Scientist: A tyrosine on one of the target's strands pairs its backbone with our 69-residue minibinder. The target is a transporter substrate-binding domain-containing protein from Agarivorans: MRSWILSILCLYSFSSLAAIEVSIIGDQGTFSNYQQLLELKGGNPAQISDYQSPYSDRATVSLLLLTQALSYSDLQYSITFVTSPNTGRSLRELKQGNVAVYQADIWESDFDDSTYKSVAIIPKNTFEKGFYVNQGSPLLSQTLTHEQLRELPISVGSTWYQDIAQLQRSGFNNIDKLNRNQSLFGMLSKGRINIAFLEFPNTPDLAIQDSYGSFYPIPNMKIEFQESRHFMVSKQHPHGAEIAQAIDQGLAEIIRLGLVEKAIQQSGVKQQRVSHWQSLSAP

The binder starts as: MNLITTIAIFNVKIGGKKFKITIVIVKVDDGDKITITIRIFIVVTDKDGNKFILPPIILTFDDDDDDDD

The two are predicted to dock like this:
């Protein structure tokens, strides 16, 4: 027992001498989910190959892929998680060089000259969203054409710029941009809005469960996003180049192993249950 | 409650064998008690690319510290 303690102390001392600090900025909810997902799956990011869990939303699984990419690289590192109140603040801190990496995938259009962009973790035409309605909506049983849906009011947050852009590219004529902080699900449940544009959850019936009720996607109606998503690394961070190279090195391996595609499916980003649905993105 | 996770990875090459050492440290501070769990994972890759996964080492330390904010 005492020799094990000395061995652990030696390993810890060795790690302190050689490690690059990788600061990852994001939100406490994602970091908490990540920790629980990591615990549930054995504690070692490098050995995880099944992403199914109650904690496995897109951002959490994306953080796991990030830490897996680093662990499959040749980089010697330690991770520090830095909490931020929102994505906008996180990206500002990153672009100023105050942290190295954002916790999750980012749309390619959000990158600029201050950022390294990894290889795509969510390729073009992979990210999918559906058209969510209240449980009792007649739209769940009605046959709609794609043209009829494009003419109905579709509610989105006013700051969901890529969602709005994709809906416009897909010929949607009636985009209802919501500026209020009222719950989108509260408004759906009360009939103040009728259709919300949302990610598919990682649930067997595609239902979103919320305190305001249950919400379901209109059958056979989905959008595939034409833009890719990537990890973002700061060019302004002292180790940004090394970290960006390590992420791409590790991503090449976890892509080769099929783990990125599996993670995309098991987090609901590319939902197998809607694979036969027609996309309204481009006929 | 505060949850802090630290992950450190070291790649060491000795005698043509590659050792990947992953240390995962989880600190839970619930205001009354600090719990630290350390997990050490070692994977050895030989010259031929064969991987040998050693049993993980798991250490848990409780500190009934009165260090409340």
């Amino acid at each position: 027992m005492r020799s094990w303690i000395l061995s652990i102390l030696c390993l810890y001392s060795f790690s302190s001498l050689a490690a690059i600090e990788v600061s990852i900025i994001g939100d406490q909810g994602t970091f908490s989910n990540y920790q629980q997902l990591l615990e549930l799956k054995g504690g070692n990011p490098a050995q995880i190959s099944d992403y199914q869990s109650p904690y496995s939303d897109r951002a959490t699984v994306s953080l796991l892929l990030l830490t897996q990419a680093l662990s499959y690289s040749d980089l010697q590192y330690s991770i520090t998680f830095v909490t931020s109140p929102n994505t906008g603040r996180s990206l500002r801190e990153l672009k100023q060089g105050n942290v190295a990496v954002y916790q999750a995938d980012i749309w390619e259009s959000d990158f600029d000259d201050s950022t390294y962009k990894s290889v795509a973790i969510i390729p073009k035409n992979t990210f999918e969203k559906g058209f969510y309605v209240n449980q009792g909506s007649p739209l769940l049983s009605q046959t709609l054409t794609h043209e009829q849906l494009r003419e109905l009011p579709i509610s989105v947050g006013s700051t969901w710029y890529q969602d709005i852009a994709q809906l416009q590219r897909s010929g949607f004529n009636n985009i209802d941009k919501l500026n209020r902080n009222q719950s989108l699900f509260g408004m759906l449940s009360k009939g103040r809005i009728n259709i919300a544009f949302l990610e598919f959850p990682n649930t067997p019936d595609l239902a979103i469960q919320d305190s305001y009720g249950s919400f379901y996607p209109i059958p056979n109606m989905k959008i595939e996003f034409q833009e890719s998503r990537h990890f973002m690394v700061s060019k302004q961070h002292p180790h940004g180049a090394e970290i960006a190279q390590a992420i791409d090195q590790g991503l090449a391996e976890i892509i080769r192993l099929g783990l990125v595609e599996k993670a995309i499916q098991q987090s609901g980003v590319k939902q197998q249950r809607v694979s036969h649905w027609q996309s309204l993105s481009a006929p | 409650m505060n949850l802090i996770t630290t992950i450190a990875i070291f790649n060491v090459k000795i005698g043509g064998k590659k050792f990947k050492i992953t240390i995962v440290i989880v600190k839970v501070d619930d205001g009354d008690k600090i719990t630290i769990t350390i997990r050490i994972f070692i994977v050895v890759t030989d010259k031929d690319g064969n991987k040998f996964i050693l049993p993980p080492i798991i250490l848990t330390f409780d500190d009934d510290d009165d260090d409340d904010d």

Colleague: The structures are models, so read every effect on binding as a prediction, not a measurement. Each step is compared with the parent, the best design so far.

Scientist: Is I to P at position 53 predicted to make the binder less effective?

Colleague: No, about equally effective, so the parent stays. Either residue, on the binder's fourth strand, only grazes target Q47, which may leave little to lose. Binder I38 gains contact with target L11.

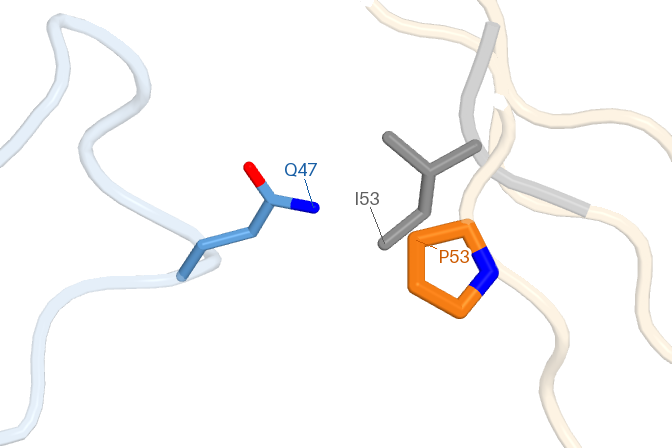
I to P at position 53 near target Q47, with the old side chain gray, the new one orange and target residues blue. These views use one predicted model apiece and draw its polar contacts as dashes; a bond that most other predictions lack is treated as absent in the text.

Scientist: Is binding preserved, improved or reduced following F to L at position 41?

Colleague: Reduced, in the prediction, so we keep F41. On the binder's third strand, it rests against target G43 and N44. A flat ring may suit the backbone exposed at a glycine, but the variant cannot be placed reliably, so the explanation is uncertain.

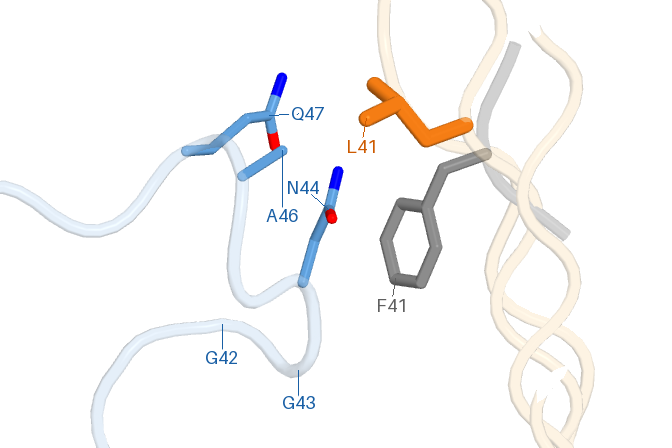
F to L at position 41, with target G42, G43 and N44.

Scientist: Rank I to V at position 9 against the parent. Which binds more strongly?

Colleague: The variant is predicted to be far stronger and becomes the parent. This first-strand position keeps its backbone hydrogen bond and packing with target Y77 but stops touching target S71. Binder T6, A8 and I25 gain contact with target F14, while binder N11 loses its backbone bond to target Q76. The shorter side chain may let the strand settle better.

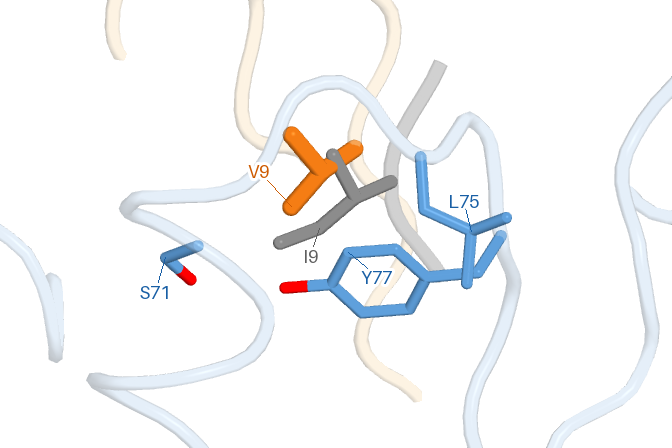
I to V at position 9, with target S71, L75 and Y77.

Scientist: Take T to N at position 6, I to V at 7, I to T at 53 and D to N at 63. Is that variant predicted to bind more strongly?

Colleague: No, far more weakly, and it is dropped. Binder position 6 trades target F14 for a hydrogen bond to Y12. Position 7 keeps target I79 but loses Y34, position 53 still grazes target Q47, and loop position 63 loses its hydrogen bonding and packing with target W4. Lost aromatic contacts may matter, but no single replacement can be blamed.

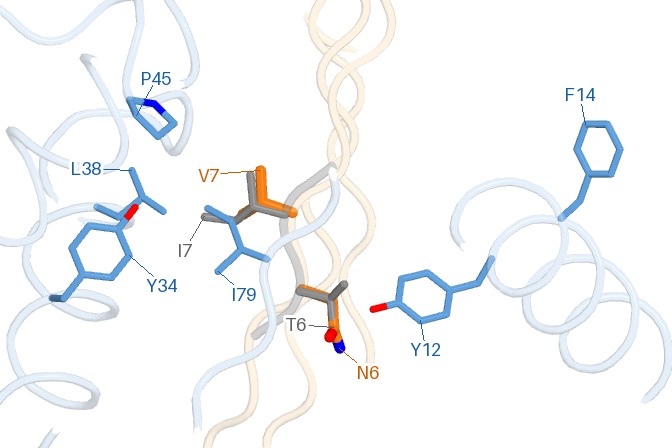
I to V at position 7 and T to N at position 6, with target Y12, F14, Y34 and I79.

Scientist: How does A to H at position 8 affect affinity?

Colleague: Computed affinity increases, and H8 is carried forward. Alanine touches target F14 and S78; histidine touches target Y12 and S78 and hydrogen-bonds to that serine. Its polar ring plausibly suits the serine, although the whole binder also shifts, regaining the bond to target Q76 and shedding contacts with target F14 and L17.

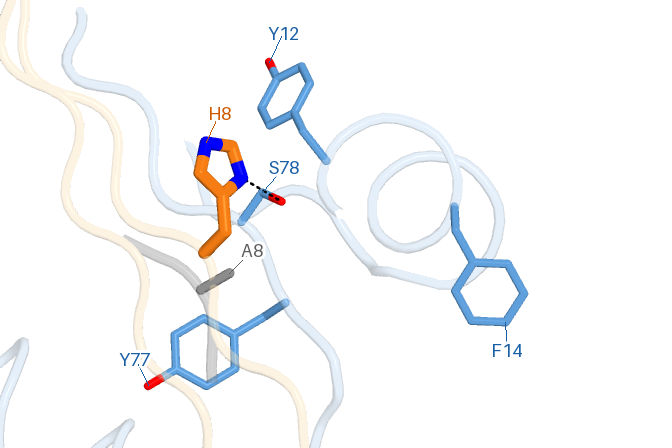
A to H at position 8, with target Y12, F14 and S78.

Scientist: I'm deciding whether to order F to Y at position 61. Does it bind better or worse?

Colleague: Neither; it is predicted to be about the same, so the parent stands. Binder F61, on the fifth strand, lies against target M1 and I5, while tyrosine finds no lasting partner. Those contacts seem dispensable.

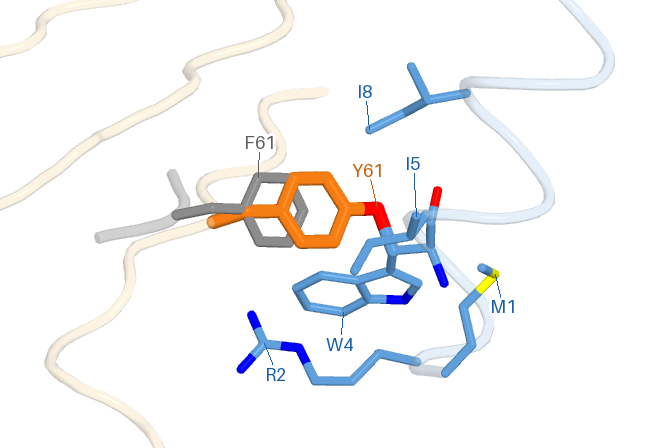
F to Y at position 61, with target M1, W4 and I5.

Scientist: Do I to M at position 7, K to V at 20, L to V at 59 and F to Y at 61 together make the binder less effective?

Colleague: Yes, far less in the prediction, so none is kept. Binder M7 stays paired with target I79 but exchanges Y34 and F81 for P45. On the second strand, valine cannot reproduce lysine's hydrogen bonds to the target backbone at S71 and S73. Binder V59 and Y61 have no stable contacts, and H8 loses its bond to target S78. Any of these losses could contribute, though Y61 alone looks neutral.

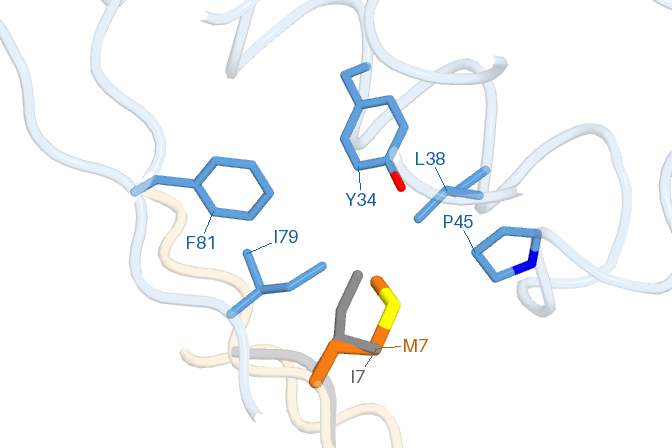
I to M at position 7, with target Y34, P45, I79 and F81.

Scientist: Is binding preserved, improved or reduced following T to V at position 5, F to Y at 10, and I to V at both 25 and 36?

Colleague: Predicted binding improves, making this the parent. Binder V5 touches target Q35 as well as F81. Binder Y10 still rests on target S15 and adds a hydrogen bond to its backbone, plausibly through the new hydroxyl. Positions 25 and 36, previously without steady partners, just brush target Y12 and W4, respectively, and binder L3 gains target S32. The credit belongs to the set.

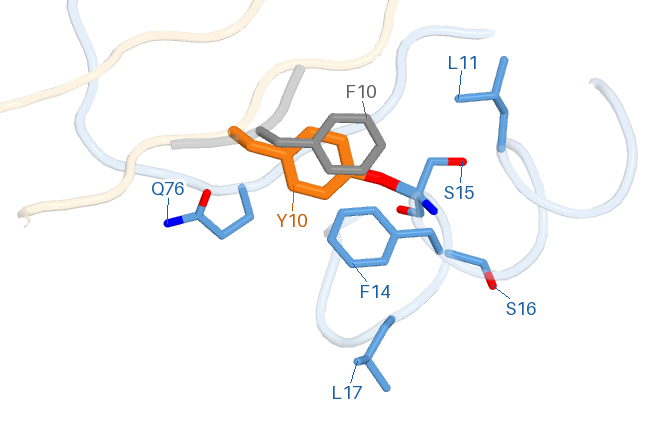
F to Y at position 10, with target F14, S15 and S16.

Scientist: Which binds more strongly, the parent or T's successor changed again, V to W at position 5?

Colleague: The parent, by a large predicted margin, so it stays. Tryptophan keeps target Q35 and F81 and adds Y34, but binder L3, N11 and V26 lose their packing against target S32, D74 and Q35, respectively. The bulky ring may disturb the fit along the strand.

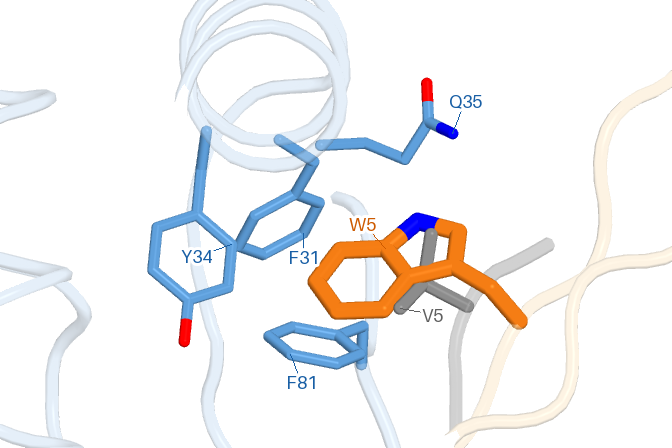
V to W at position 5, with target Y34, Q35 and F81.

Scientist: Is L to I at position 3 predicted to strengthen binding?

Colleague: No, modelled binding is weaker, and leucine remains. Binder L3 touches target S32 and Q35; isoleucine loses S32, though it gains a backbone hydrogen bond with target Q28. Binder I53 also loses its packing against target Q47. Branching nearer the backbone may fit this target helix less well.

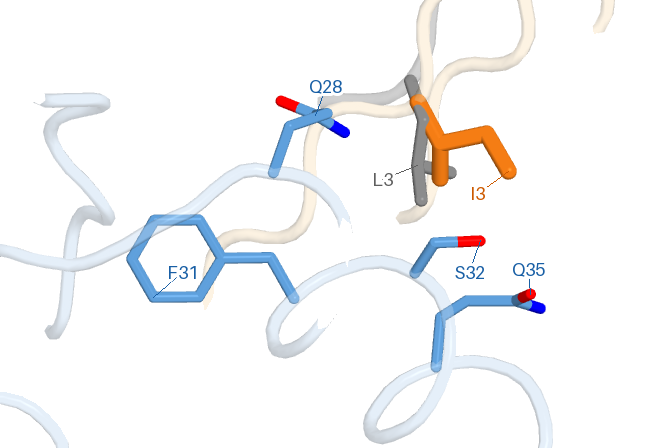
L to I at position 3, with target Q28, S32 and Q35.

Scientist: Evaluate the effect of N to H at position 11 on affinity.

Colleague: Predicted affinity decreases, so N11 stays. Histidine keeps the contact with target D74 and the backbone bond to Q76, but loses asparagine's hydrogen bonds to the target backbone at D74 and L75. Binder K20 also loses its bond to target S73. The small amide probably matches this loop better than a ring does.

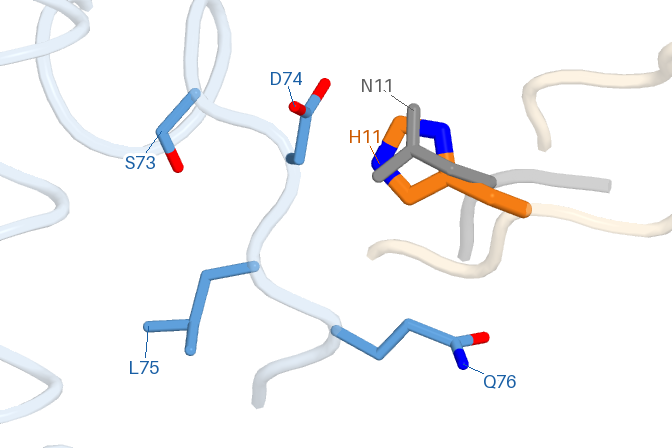
N to H at position 11, with target D74, L75 and Q76.

Scientist: Suppose I order L to W at position 3, V to M at 25, F to T at 41 and D to W at 67. Better or worse?

Colleague: Far worse, by prediction, so keep the parent. Binder W3 trades target S32 for Q36, and T41 retains target N44 but loses G42 and G43. Binder M25 and W67 find no steady partners, and H8 loses its bond to target S78. Removing the ring at 41 may hurt, as the leucine variant suggests, but this step cannot isolate it.

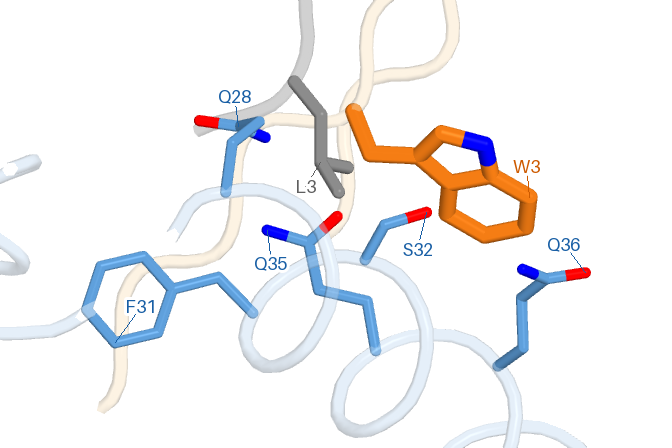
L to W at position 3, with target S32, Q35 and Q36.

Scientist: Does D to Y at position 63 render the binder less effective?

Colleague: No, it is expected to be about as effective, and the parent is unchanged. The binder loop loses a salt bridge to target R2, and tyrosine makes no lasting contact, while binder L59 gains target I8. Either the bridge adds little or the new packing offsets it.

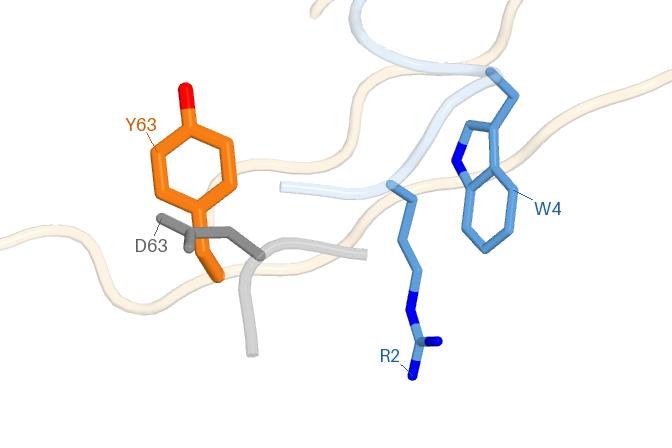
D to Y at position 63, with target R2 and W4.

Scientist: Is binding preserved, improved or reduced after V to T at position 9?

Colleague: Greatly reduced in the prediction, so valine stays. Threonine still touches and hydrogen-bonds to target Y77, but the backbone pairing disappears and the binder shifts. Binder H8 and Y10 lose their bonds to target S78 and S15. Since threonine is about valine's size, its polarity is the likely problem.

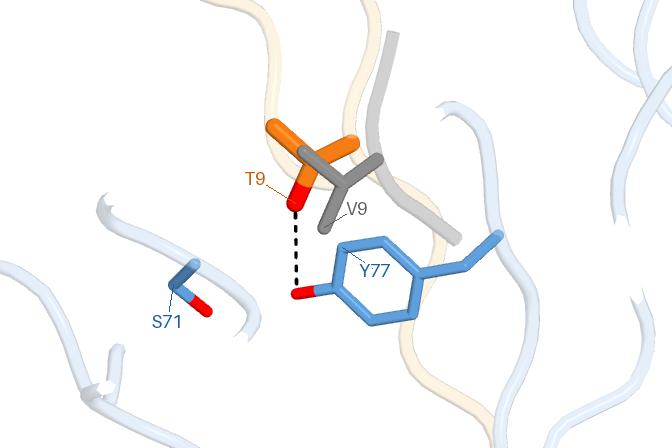
V to T at position 9, with target S71 and Y77.

Scientist: Rank Y to N at position 10 against the parent.

Colleague: The parent is predicted to bind more strongly and is retained. Tyrosine packs against target S15 and bonds to its backbone, whereas asparagine only skims target S15 and Q76. Binder N11 also loses contacts with target D74 and L75. Asparagine seems too short to stand in for the ring.

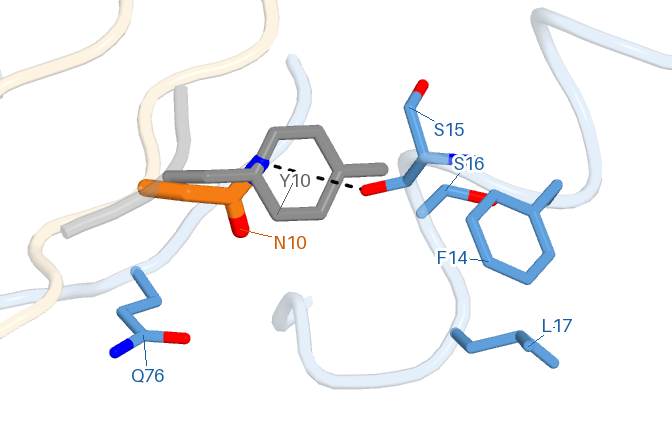
Y to N at position 10, with target S15 and Q76.

Scientist: Which design comes out best overall?

Colleague: The one carrying V5, H8, V9, Y10, V25 and V36. It has a confidently modelled interface and is predicted to bind far better than the start: MNLIVTIHVYNVKIGGKKFKITIVVVKVDDGDKITVTIRIFIVVTDKDGNKFILPPIILTFDDDDDDDD

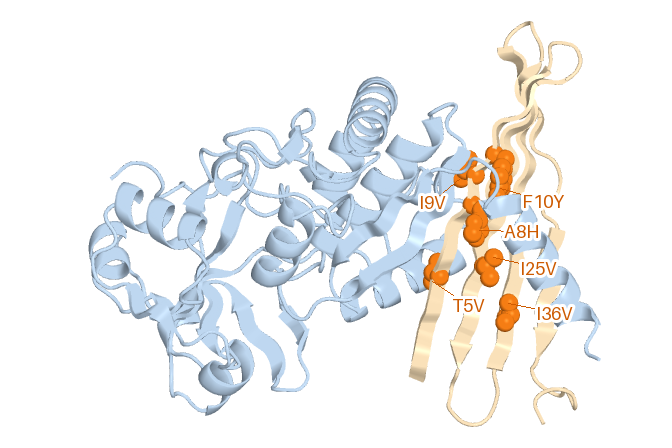
The final complex, with the target pale blue, the binder pale orange and side chains that differ from the start as orange spheres.

Scientist: So what does this target want from a binder?

Colleague: The predictions favor a first strand that pairs with target I79 and Y77 through binder I7 and a small, nonpolar V9. Along that strand, they favor leucine at 3 and a compact residue at 5 against target Q35, histidine at 8 for target S78, an aromatic ring at 10 for target S15, and asparagine at 11 for the target backbone at D74 and L75.

Beyond it, the favored design lays F41 over target G42 to N44, bonds K20 to target S71 and S73, and has an untested salt bridge from R39 to target E39. Binder positions 53, 61 and 63 each tolerate the single replacement tried. The predictions argue against great bulk at 5, extra length or polarity at 9, isoleucine at 3, histidine at 11, and giving up the rings at 10 and 41.